The target is the putative GTP cyclohydrolase 1 type 2 from Chloroflexota.

Target sequence: MQNFTDVKLEIFVPQDHALTIRDELAKIGVGVIGNYDHCVALTQVTGYFRPTEGANPFEGKVGEISVVIEYKLEVNCKRELVNEALKTIRKFHPYEEPLINIFPLVNHLFEK

Starting antibody Fv: VH: QVQLQESGPGLVKPSETLSLTCTVSGFLSSWQYLHWVRQAPGKGLEWLGVIDDDGDPNYNTPFTSRLTISVDTSKNQFSLKLSSVTAADTAVYYCARETNLAFQHWGQGTLVTVSS VL: EIVLTQSPDFQSVTPKEKVTITCRASQSVPLYLHWYQQKPDQSPKLLIKHAKKLQSGIPSRFSGSGSGTDFTLTINSLEAEDAATYYCQQAYSDPLTFGQGTKLEIK

This is the structural model for those sequences.
């Protein structure tokens, strides 16, 4: 188990919602690097998924594999803000079950 | 498949407390926001408040002194209490489940009449 | 509080015609504007979420457009069963608010 103070959040989101999520995360202090805020990276990706019975999908149709163009939004986040960030992302995300990956950062172990 | 059903008294006397229960059935995700919305006869929709699955309510400003929304997750029920009612509180009361900021599922509504 | 103003308040329409309902927000609500249909003595039904996403089970004659402050619901060949009151609703900022409604009737 590693000690960490920061994480990288990786959020898969439609293009039209990505910048709103960036802005709402910035309101709670997520995405700050030194004297810069709203710090995110966006990478265009091709997403594949199949909604199953019981789903209420924003994209796609139940029982069919969907192919969508979406974005991977990456942002640094203080550990203490992660739960609030997850609530914020889920609030403004159009997907019922958004993919949000949380990666501990170990940069502090290699500073001099 | 998510279904919501409001229940409670249809008649409440002025100055008393209106008390309603919403029972939720069907599949529920771990991120759930449950809302109350009302509609006076012949009028538009008015948002009353929300409660999240942590039990943290947020109320529309005019109702903050009179409104209590609560949840019993073990029974999949949440409730509304509105104190000190007047005739202006006569309305159809709906519970609604939010999915991605939209009210995807609505109860059938229950009319509450405030009258002597 | 974000005020939503719909236009028109009321419209009497002939079947097969195109109907356009607008919703203007007093402040930007990016894409967080939804449309509901409510028939007499029924609960509202979600038609369109996030400005333009047609919900499952809603006929394709319904469409939505817009972002920010100006939004439109379009019915591209009115059917008799579309007679109802239509509401826009913003979910960007608390308190959540609804437009005043647009009542459509059949001529």
């Amino acid at each position: 188990m590693q000690n960490f103070t920061d994480v990288k959040l990786e959020i898969f989101v439609p293009q039209d919602h990505a910048l709103t999520i960036r802005d709402e995360l910035a309101k709670i202090g997520v995405g700050v690097i030194g004297n810069y805020d709203h710090c995110v990276a966006l990478t265009q990706v091709t997403g594949y998924f199949r909604p199953t019975e019981g789903a209420n999908p924003f994209e796609g149709k139940v029982g069919e594999i969907s192919v969508v163009i979406e974005y991977k939004l990456e942002v640094n986040c203080k550990r203490e803000l992660v739960n609030e960030a997850l609530k914020t992302i889920r609030k403004f995300h159009p997907y019922e079950e958004p993919l949000i990956n949380i990666f501990p950062l170990v940069n502090h172990l290699f500073e001099k | 498949q998510v279904q919501l059903q409001e229940s409670g008294p249809g008649l409440v006397k002025p100055s008393e407390t209106l008390s309603l229960t919403c029972t939720v059935s069907g599949f529920l995700s771990s991120w759930q926001y449950l809302h109350w919305v009302r509609q006076a006869p012949g009028k538009g929709l008015e948002w009353l408040g929300v409660i999240d699955d942590d039990g943290d309510p947020n109320y529309n400003t005019p109702f903050t002194s009179r409104l209590t929304i609560s949840v019993d997750t073990s029974k999949n029920q949440f409730s509304l209490k509105l104190s000190s009612v007047t005739a202006a509180d006569t309305a159809v009361y709906y519970c609604a489940r939010e999915t991605n900021l939209a009210f995807q599922h609505w109860g059938q509504g229950t009319l509450v009449t405030v009258s002597s | 509080e974000i005020v939503l103003t719909q236009s028109p308040d009321f419209q009497s329409v002939t079947p097969k015609e195109k109907v356009t309902i607008t919703c203007r927000a007093s402040q930007s609500v990016p894409l967080y504007l939804h449309w509901y249909q409510q028939k007499p003595d029924q609960s509202p039904k979600l038609l369109i979420k996030h400005a333009k996403k047609l919900q499952s089970g809603i006929p394709s004659r319904f469409s939505g457009s817009g972002s920010g402050t100006d939004f439109t619901l379009t019915i591209n060949s009115l059917e008799a069963e579309d007679a109802a009151t239509y509401y826009c609703q913003q979910a960007y900022s608390d308190p959540l608010t609804f437009g005043q409604g647009t009542k459509l009737e059949i001529k």

Every structure and binding outcome here comes from computed models of the complex, not from measurement.

## Step 1: H:100 and L:92

The first substitutions are N to H at position H:100 and Y to W at position L:92. (H: and L: mark the binder's heavy and light chains, each numbered sequentially; target residues have no prefix.) H:N100 hydrogen-bonds to the backbone of H93, Y95 and E96, while L:Y92 hydrogen-bonds to E24 and rests against F92.

The variant badly underperforms in silico, so the starting design remains the parent, the best design so far. No reliable pose emerges, perhaps because the larger rings cannot reproduce those hydrogen bonds.

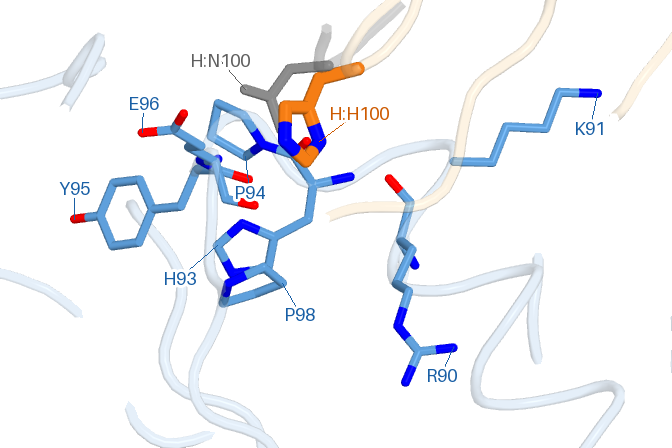
N to H at H:100, with the old side chain gray, the new one orange and target residues, including H93, Y95 and E96, blue. Only one of the repeated predictions is pictured each time, with dashes for its possible hydrogen bonds; some don't hold up in repeat predictions, and the text doesn't count them.

## Step 2: H:30 and L:96

Next come S to E at position H:30 and L to H at position L:96. Neither original residue touches the target consistently.

The modelled interface improves, and this becomes the parent. The new residues make no steady contact either. Elsewhere, H:N100 gains a hydrogen bond to the R90 backbone and L:Y92 loses its packing against E24, so the benefit may be indirect.

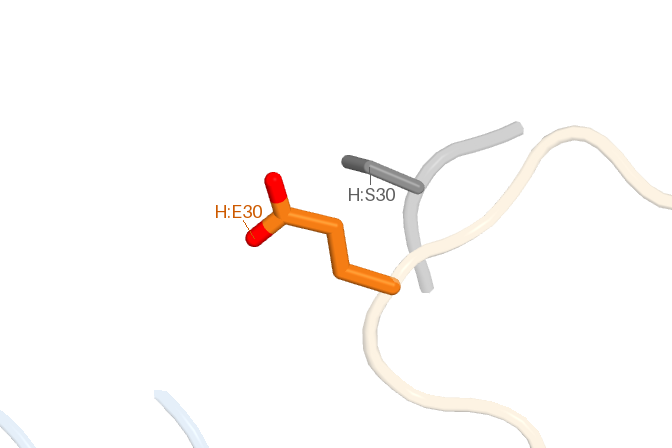
S to E at H:30, with no target residue close enough to draw.

## Step 3: L:50 and L:53

H to Q at position L:50 accompanies K to Y at position L:53. The histidine hydrogen-bonds to H17 and touches P94; the lysine lies against F58 and bonds to its backbone.

The pair is predicted to be tolerated, without gain, and the parent stays. L:Q50 keeps the histidine's contacts and adds a bond to the H93 backbone, while L:Y53 loses its backbone bond but packs against H17, F58 and P94. Gains and losses may cancel.

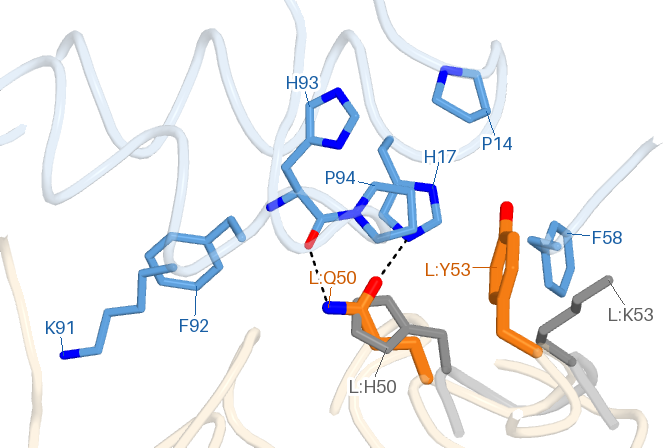
H to Q at L:50 and K to Y at L:53, near H17, F58 and P94.

## Step 4: H:100 and L:92 again

This step tries N to Y at position H:100 and Y to R at position L:92. The asparagine bonds to the backbone of R90, H93 and Y95; the tyrosine contacts E24 and F92.

The result is predicted to be severely damaging, with no dependable pose. As in step 1, a ring may fit poorly where a small amide meets the target's backbone, though neither substitution is isolated.

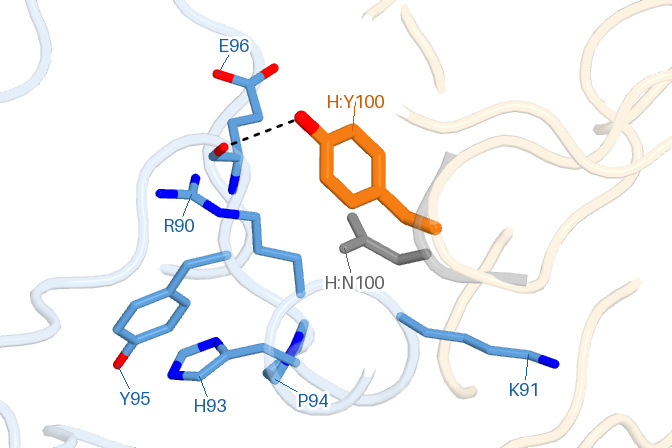
N to Y at H:100, near R90, H93 and Y95.

## Step 5: L:32 and L:50

Y to R at position L:32 joins H to F at position L:50. L:Y32 nestles against H17, T20 and F92 and hydrogen-bonds to the F92 backbone; L:H50 bonds to H17.

The modelled interface deteriorates sharply, leaving the binder's placement uncertain. Arginine probably cannot mimic the tyrosine ring, and phenylalanine's side chain cannot hydrogen-bond.

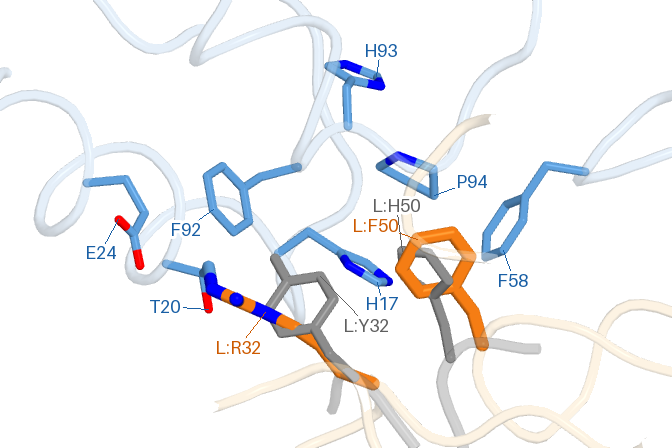
Y to R at L:32 and H to F at L:50, near H17, T20 and F92.

## Step 6: L:50 and L:53 again

H to L at position L:50 and K to H at position L:53 replace residues that hydrogen-bond to H17 and the F58 backbone, respectively.

This variant underperforms in silico. Both newcomers pack against the target, but neither hydrogen-bonds. Although L:Y32 picks up a bond to H17, heavy-chain contacts with E96 and R90 disappear. Packing alone seems a poor replacement here.

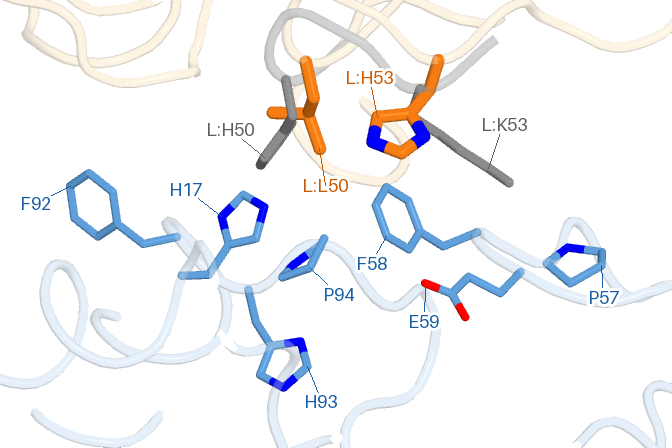
H to L at L:50 and K to H at L:53, near H17, F58 and P94.

## Step 7: L:31 and L:92

L to S at position L:31 is paired with Y to R at position L:92. The leucine sits against D16; the tyrosine bonds to E24 and touches F92.

In silico, the variant outperforms the parent by a wide margin and replaces it. L:S31 hydrogen-bonds to D16, while L:R92 touches T20 and forms a salt bridge with E24. L:K49 gains a bridge to E96 as L:K52 loses one to D16. Both substitutions plausibly suit these acidic helix residues, so neither gets sole credit. The arginine also appears in step 4, which points to H:Y100 as the problem there.

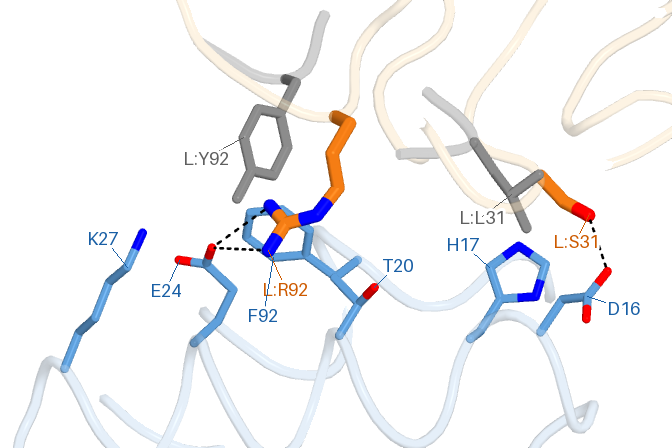
L to S at L:31 and Y to R at L:92, near D16, T20 and E24.

## Step 8: L:91 and L:94

A to N at position L:91 and D to I at position L:94 alter CDR-L3 residues with no steady target contact.

The modelled interface deteriorates greatly. L:N91 only grazes F92 and L:I94 makes no lasting contact, which leaves the loss unexplained.

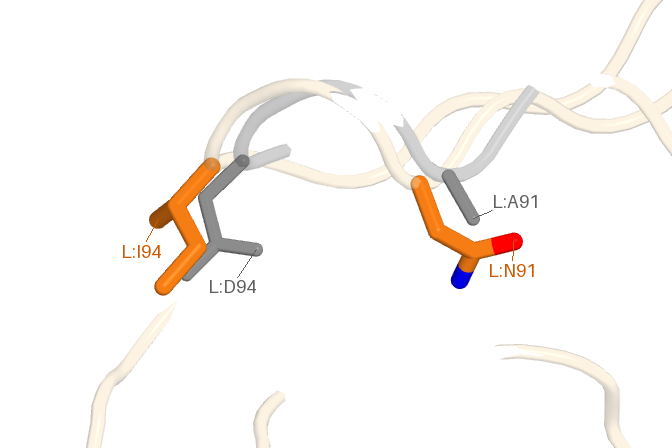
A to N at L:91 and D to I at L:94, with no target residue close enough to draw.

## Step 9: H:34 and L:94

D to I at position L:94 returns, now with L to F at position H:34. Neither parent residue steadily engages the target.

Performance in silico is about level, and the parent is kept. The new side chains also lack steady contacts. With L:I94 apparently tolerated, L:N91 becomes the likelier cause in step 8.

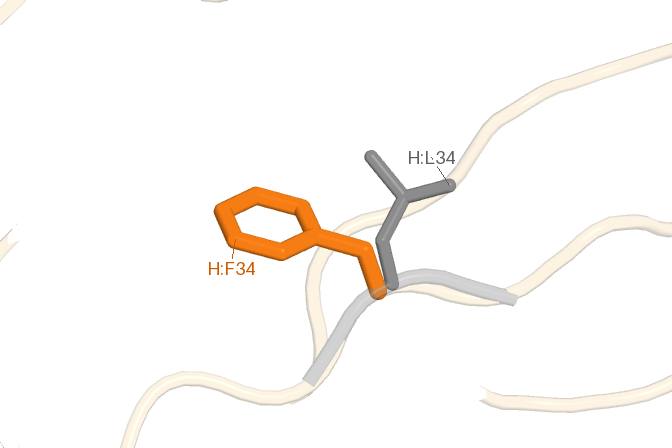
L to F at H:34, with no target residue within drawing range.

## Step 10: H:33 and L:91

Y to F at position H:33 comes with A to N at position L:91. The tyrosine lies against K87 and K91; the alanine has no steady target partner.

The combination is predicted to be very damaging. H:F33 merely brushes K87, and L:N91 makes no steady contact. The H:N100 bond to R90 and the L:K49 bridge to E96 vanish, though L:K53 gains a bond to the F58 backbone. Suspicion again falls on L:N91, but the missing hydroxyl may contribute.

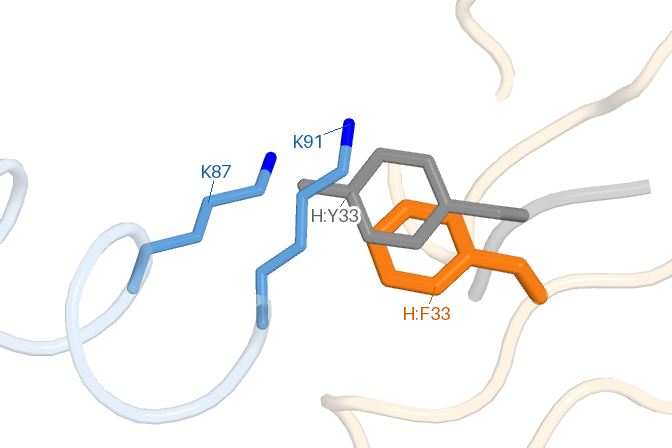
Y to F at H:33, near K87 and K91.

## Step 11: H:101 and L:32

The substitutions are L to F at position H:101 and Y to A at position L:32. The leucine touches K91 and F92; the tyrosine touches H17, T20 and F92.

The design heavily underperforms in silico and finds no convincing pose. Adding bulk at one contact with F92 while removing it at another may spoil the fit.

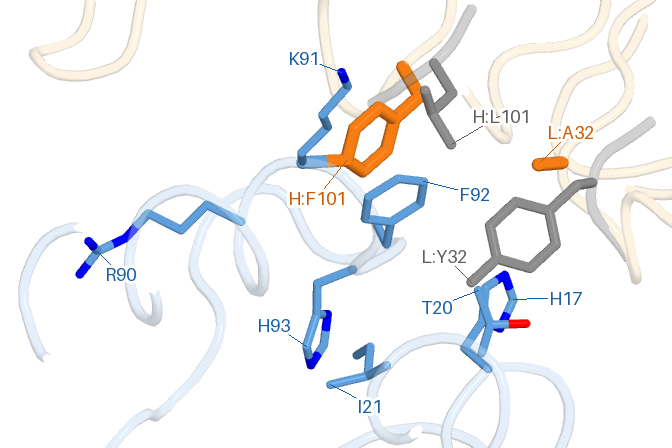
L to F at H:101 and Y to A at L:32, near H17, K91 and F92.

## Step 12: L:32 and L:49

Y to L at position L:32 replaces the ring against H17, T20 and F92, and K to V at position L:49 replaces the framework lysine bridging to E96.

A large deterioration of the modelled interface follows, with no trustworthy pose. A likely reason is that these aliphatic side chains can supply neither the F92 backbone bond nor the salt bridge.

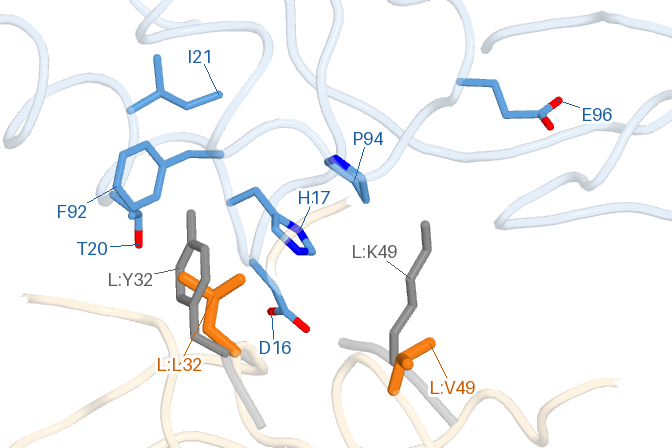
Y to L at L:32 and K to V at L:49, near H17, F92 and E96.

## Step 13: L:32 and L:92

Y to P at position L:32 is combined with a reversion, R to Y at position L:92. Both parent residues touch T20; the tyrosine also bonds to the F92 backbone, and the arginine pairs with E24.

This is predicted to be highly damaging, and the pose is unresolved. Proline may distort CDR-L1, while the reversion removes the charge facing E24.

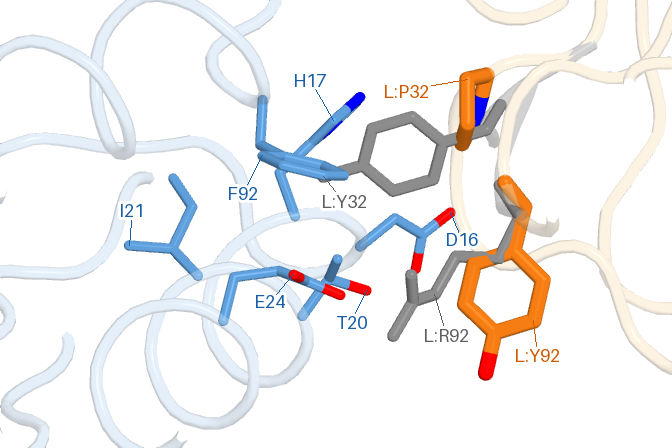
Y to P at L:32 and R to Y at L:92, laid onto the parent's pose near T20, E24 and F92.

## Step 14: L:50 and L:92

H to D at position L:50 and R to T at position L:92 change the partners of H17 and P94, and of T20 and E24, respectively.

The modelled interface deteriorates steeply, with no credible placement. Threonine cannot form the salt bridge, and extra negative charge may be unwelcome on a surface carrying D16 and E96.

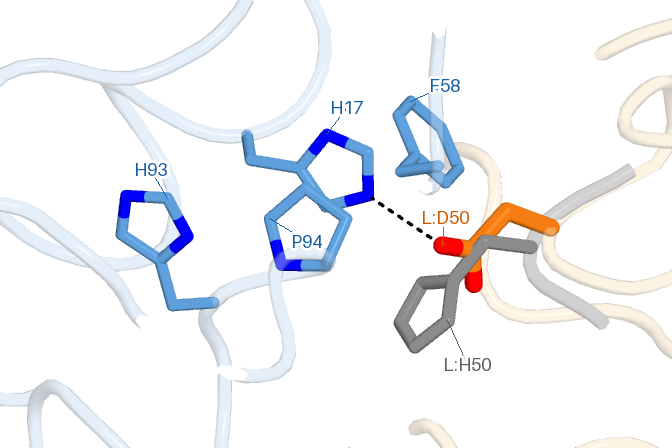
H to D at L:50, near H17, F58 and P94.

## Step 15: H:31 and L:32

W to Y at position H:31 accompanies Y to F at position L:32. The tryptophan leans on K87; the tyrosine contacts H17, T20 and F92.

The variant underperforms the parent in silico. H:Y31 touches K87 and R90. L:F32 keeps the ring's packing but loses the F92 backbone bond, and the L:K49 bridge to E96 also goes. The hydroxyl at L:32 probably matters, although it is not tested alone.

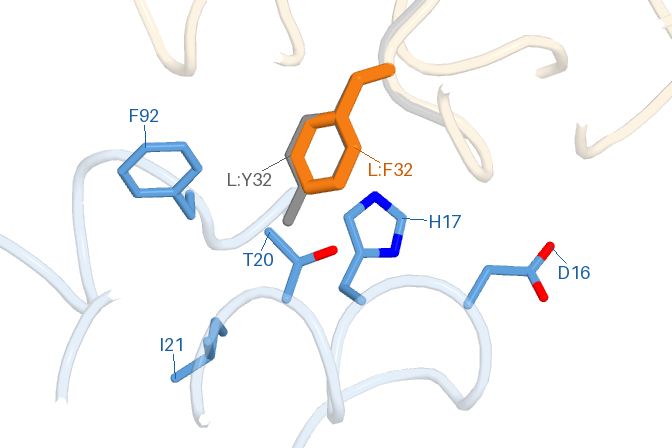
Y to F at L:32, near H17, T20 and F92.

## Step 16: L:32 and L:50 again

Y to F at position L:32 now joins H to Q at position L:50. The parent residues both touch H17, and also reach F92 and P94, respectively.

Together they are predicted to be strongly damaging, and no clear pose forms. Glutamine is tolerated in step 3's different setting, so altering both neighbors of H17 at once may be the difficulty.

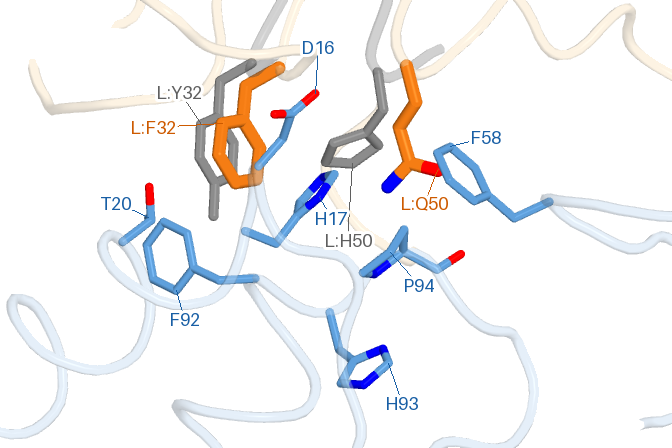
Y to F at L:32 and H to Q at L:50, near H17, F92 and P94.

## Step 17: H:33 and H:101

This step makes Y to I at position H:33 and L to D at position H:101. The tyrosine packs against K87 and K91, the leucine against K91 and F92.

In silico, the design underperforms by a long way. H:D101 forms a salt bridge with K91 but no longer touches F92, and H:I33 has no steady contact. The new charge pair apparently cannot repay the lost packing.

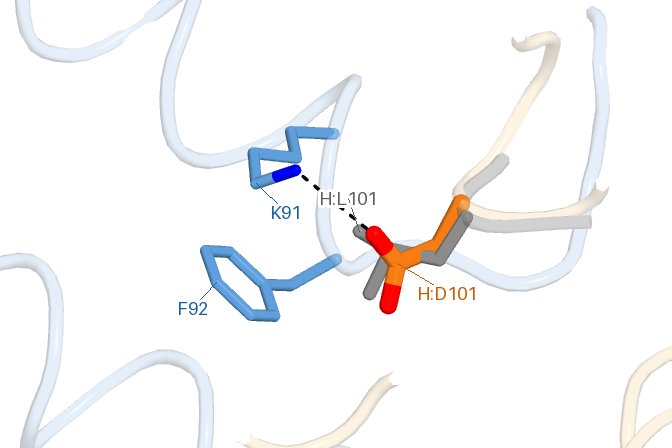
L to D at H:101, near K91 and F92.

## Step 18: L:31 and L:53

S to H at position L:31 comes with K to F at position L:53. The serine hydrogen-bonds to D16; the lysine bonds to the P57 backbone and touches F58.

The modelled interface deteriorates. L:H31 keeps the D16 bond, but L:F53 packs against P94 and Y95 instead, and L:R92 leaves T20. Releasing P57 and F58 may outweigh the backbone bonds that H:N100 and L:K49 gain.

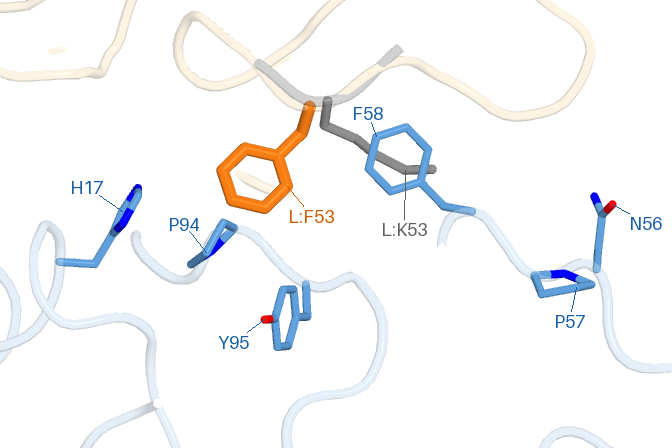
K to F at L:53, near P57, F58, P94 and Y95.

## What this target wants

The best design comes from step 7 and far outperforms the start in silico, with a moderately confident predicted interface. It carries H:E30 and L:H96 from step 2, plus L:S31 and L:R92.

Final sequence: VH: QVQLQESGPGLVKPSETLSLTCTVSGFLSEWQYLHWVRQAPGKGLEWLGVIDDDGDPNYNTPFTSRLTISVDTSKNQFSLKLSSVTAADTAVYYCARETNLAFQHWGQGTLVTVSS VL: EIVLTQSPDFQSVTPKEKVTITCRASQSVPSYLHWYQQKPDQSPKLLIKHAKKLQSGIPSRFSGSGSGTDFTLTINSLEAEDAATYYCQQARSDPHTFGQGTKLEIK

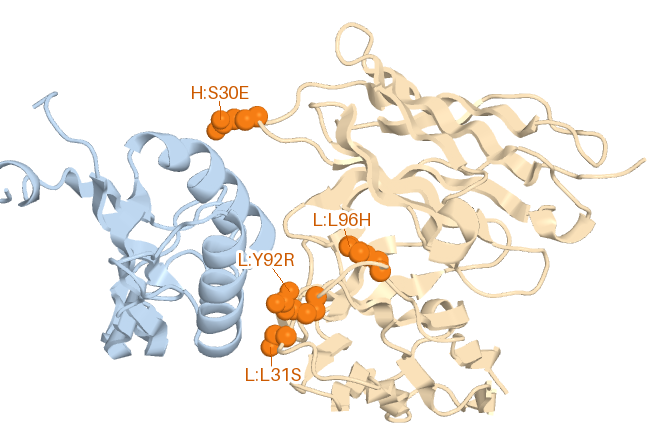
The final complex, with the target pale blue, the binder pale orange and side chains that differ from the start as orange spheres.

The predictions favor a snug center around F92 and the following loop: a small amide at H:100 for backbone hydrogen bonds, leucine at H:101, and tyrosine at L:32 for both ring and hydroxyl. Nearby, they favor tyrosine at H:33 against K87 and K91, and a hydrogen-bonding partner for H17 at L:50.

Around that center, the models prefer complementary polar groups. Serine at L:31 meets D16, L:R92 pairs with E24, L:K49 with E96, and H:D52 and H:D54 with K87.

They disfavor rings at H:100, replacement of L:Y32, asparagine at L:91, nonpolar or acidic residues at L:50, and trading the packing around K91 for a salt bridge. Because every step changes a pair of residues, these single-position preferences remain inferences.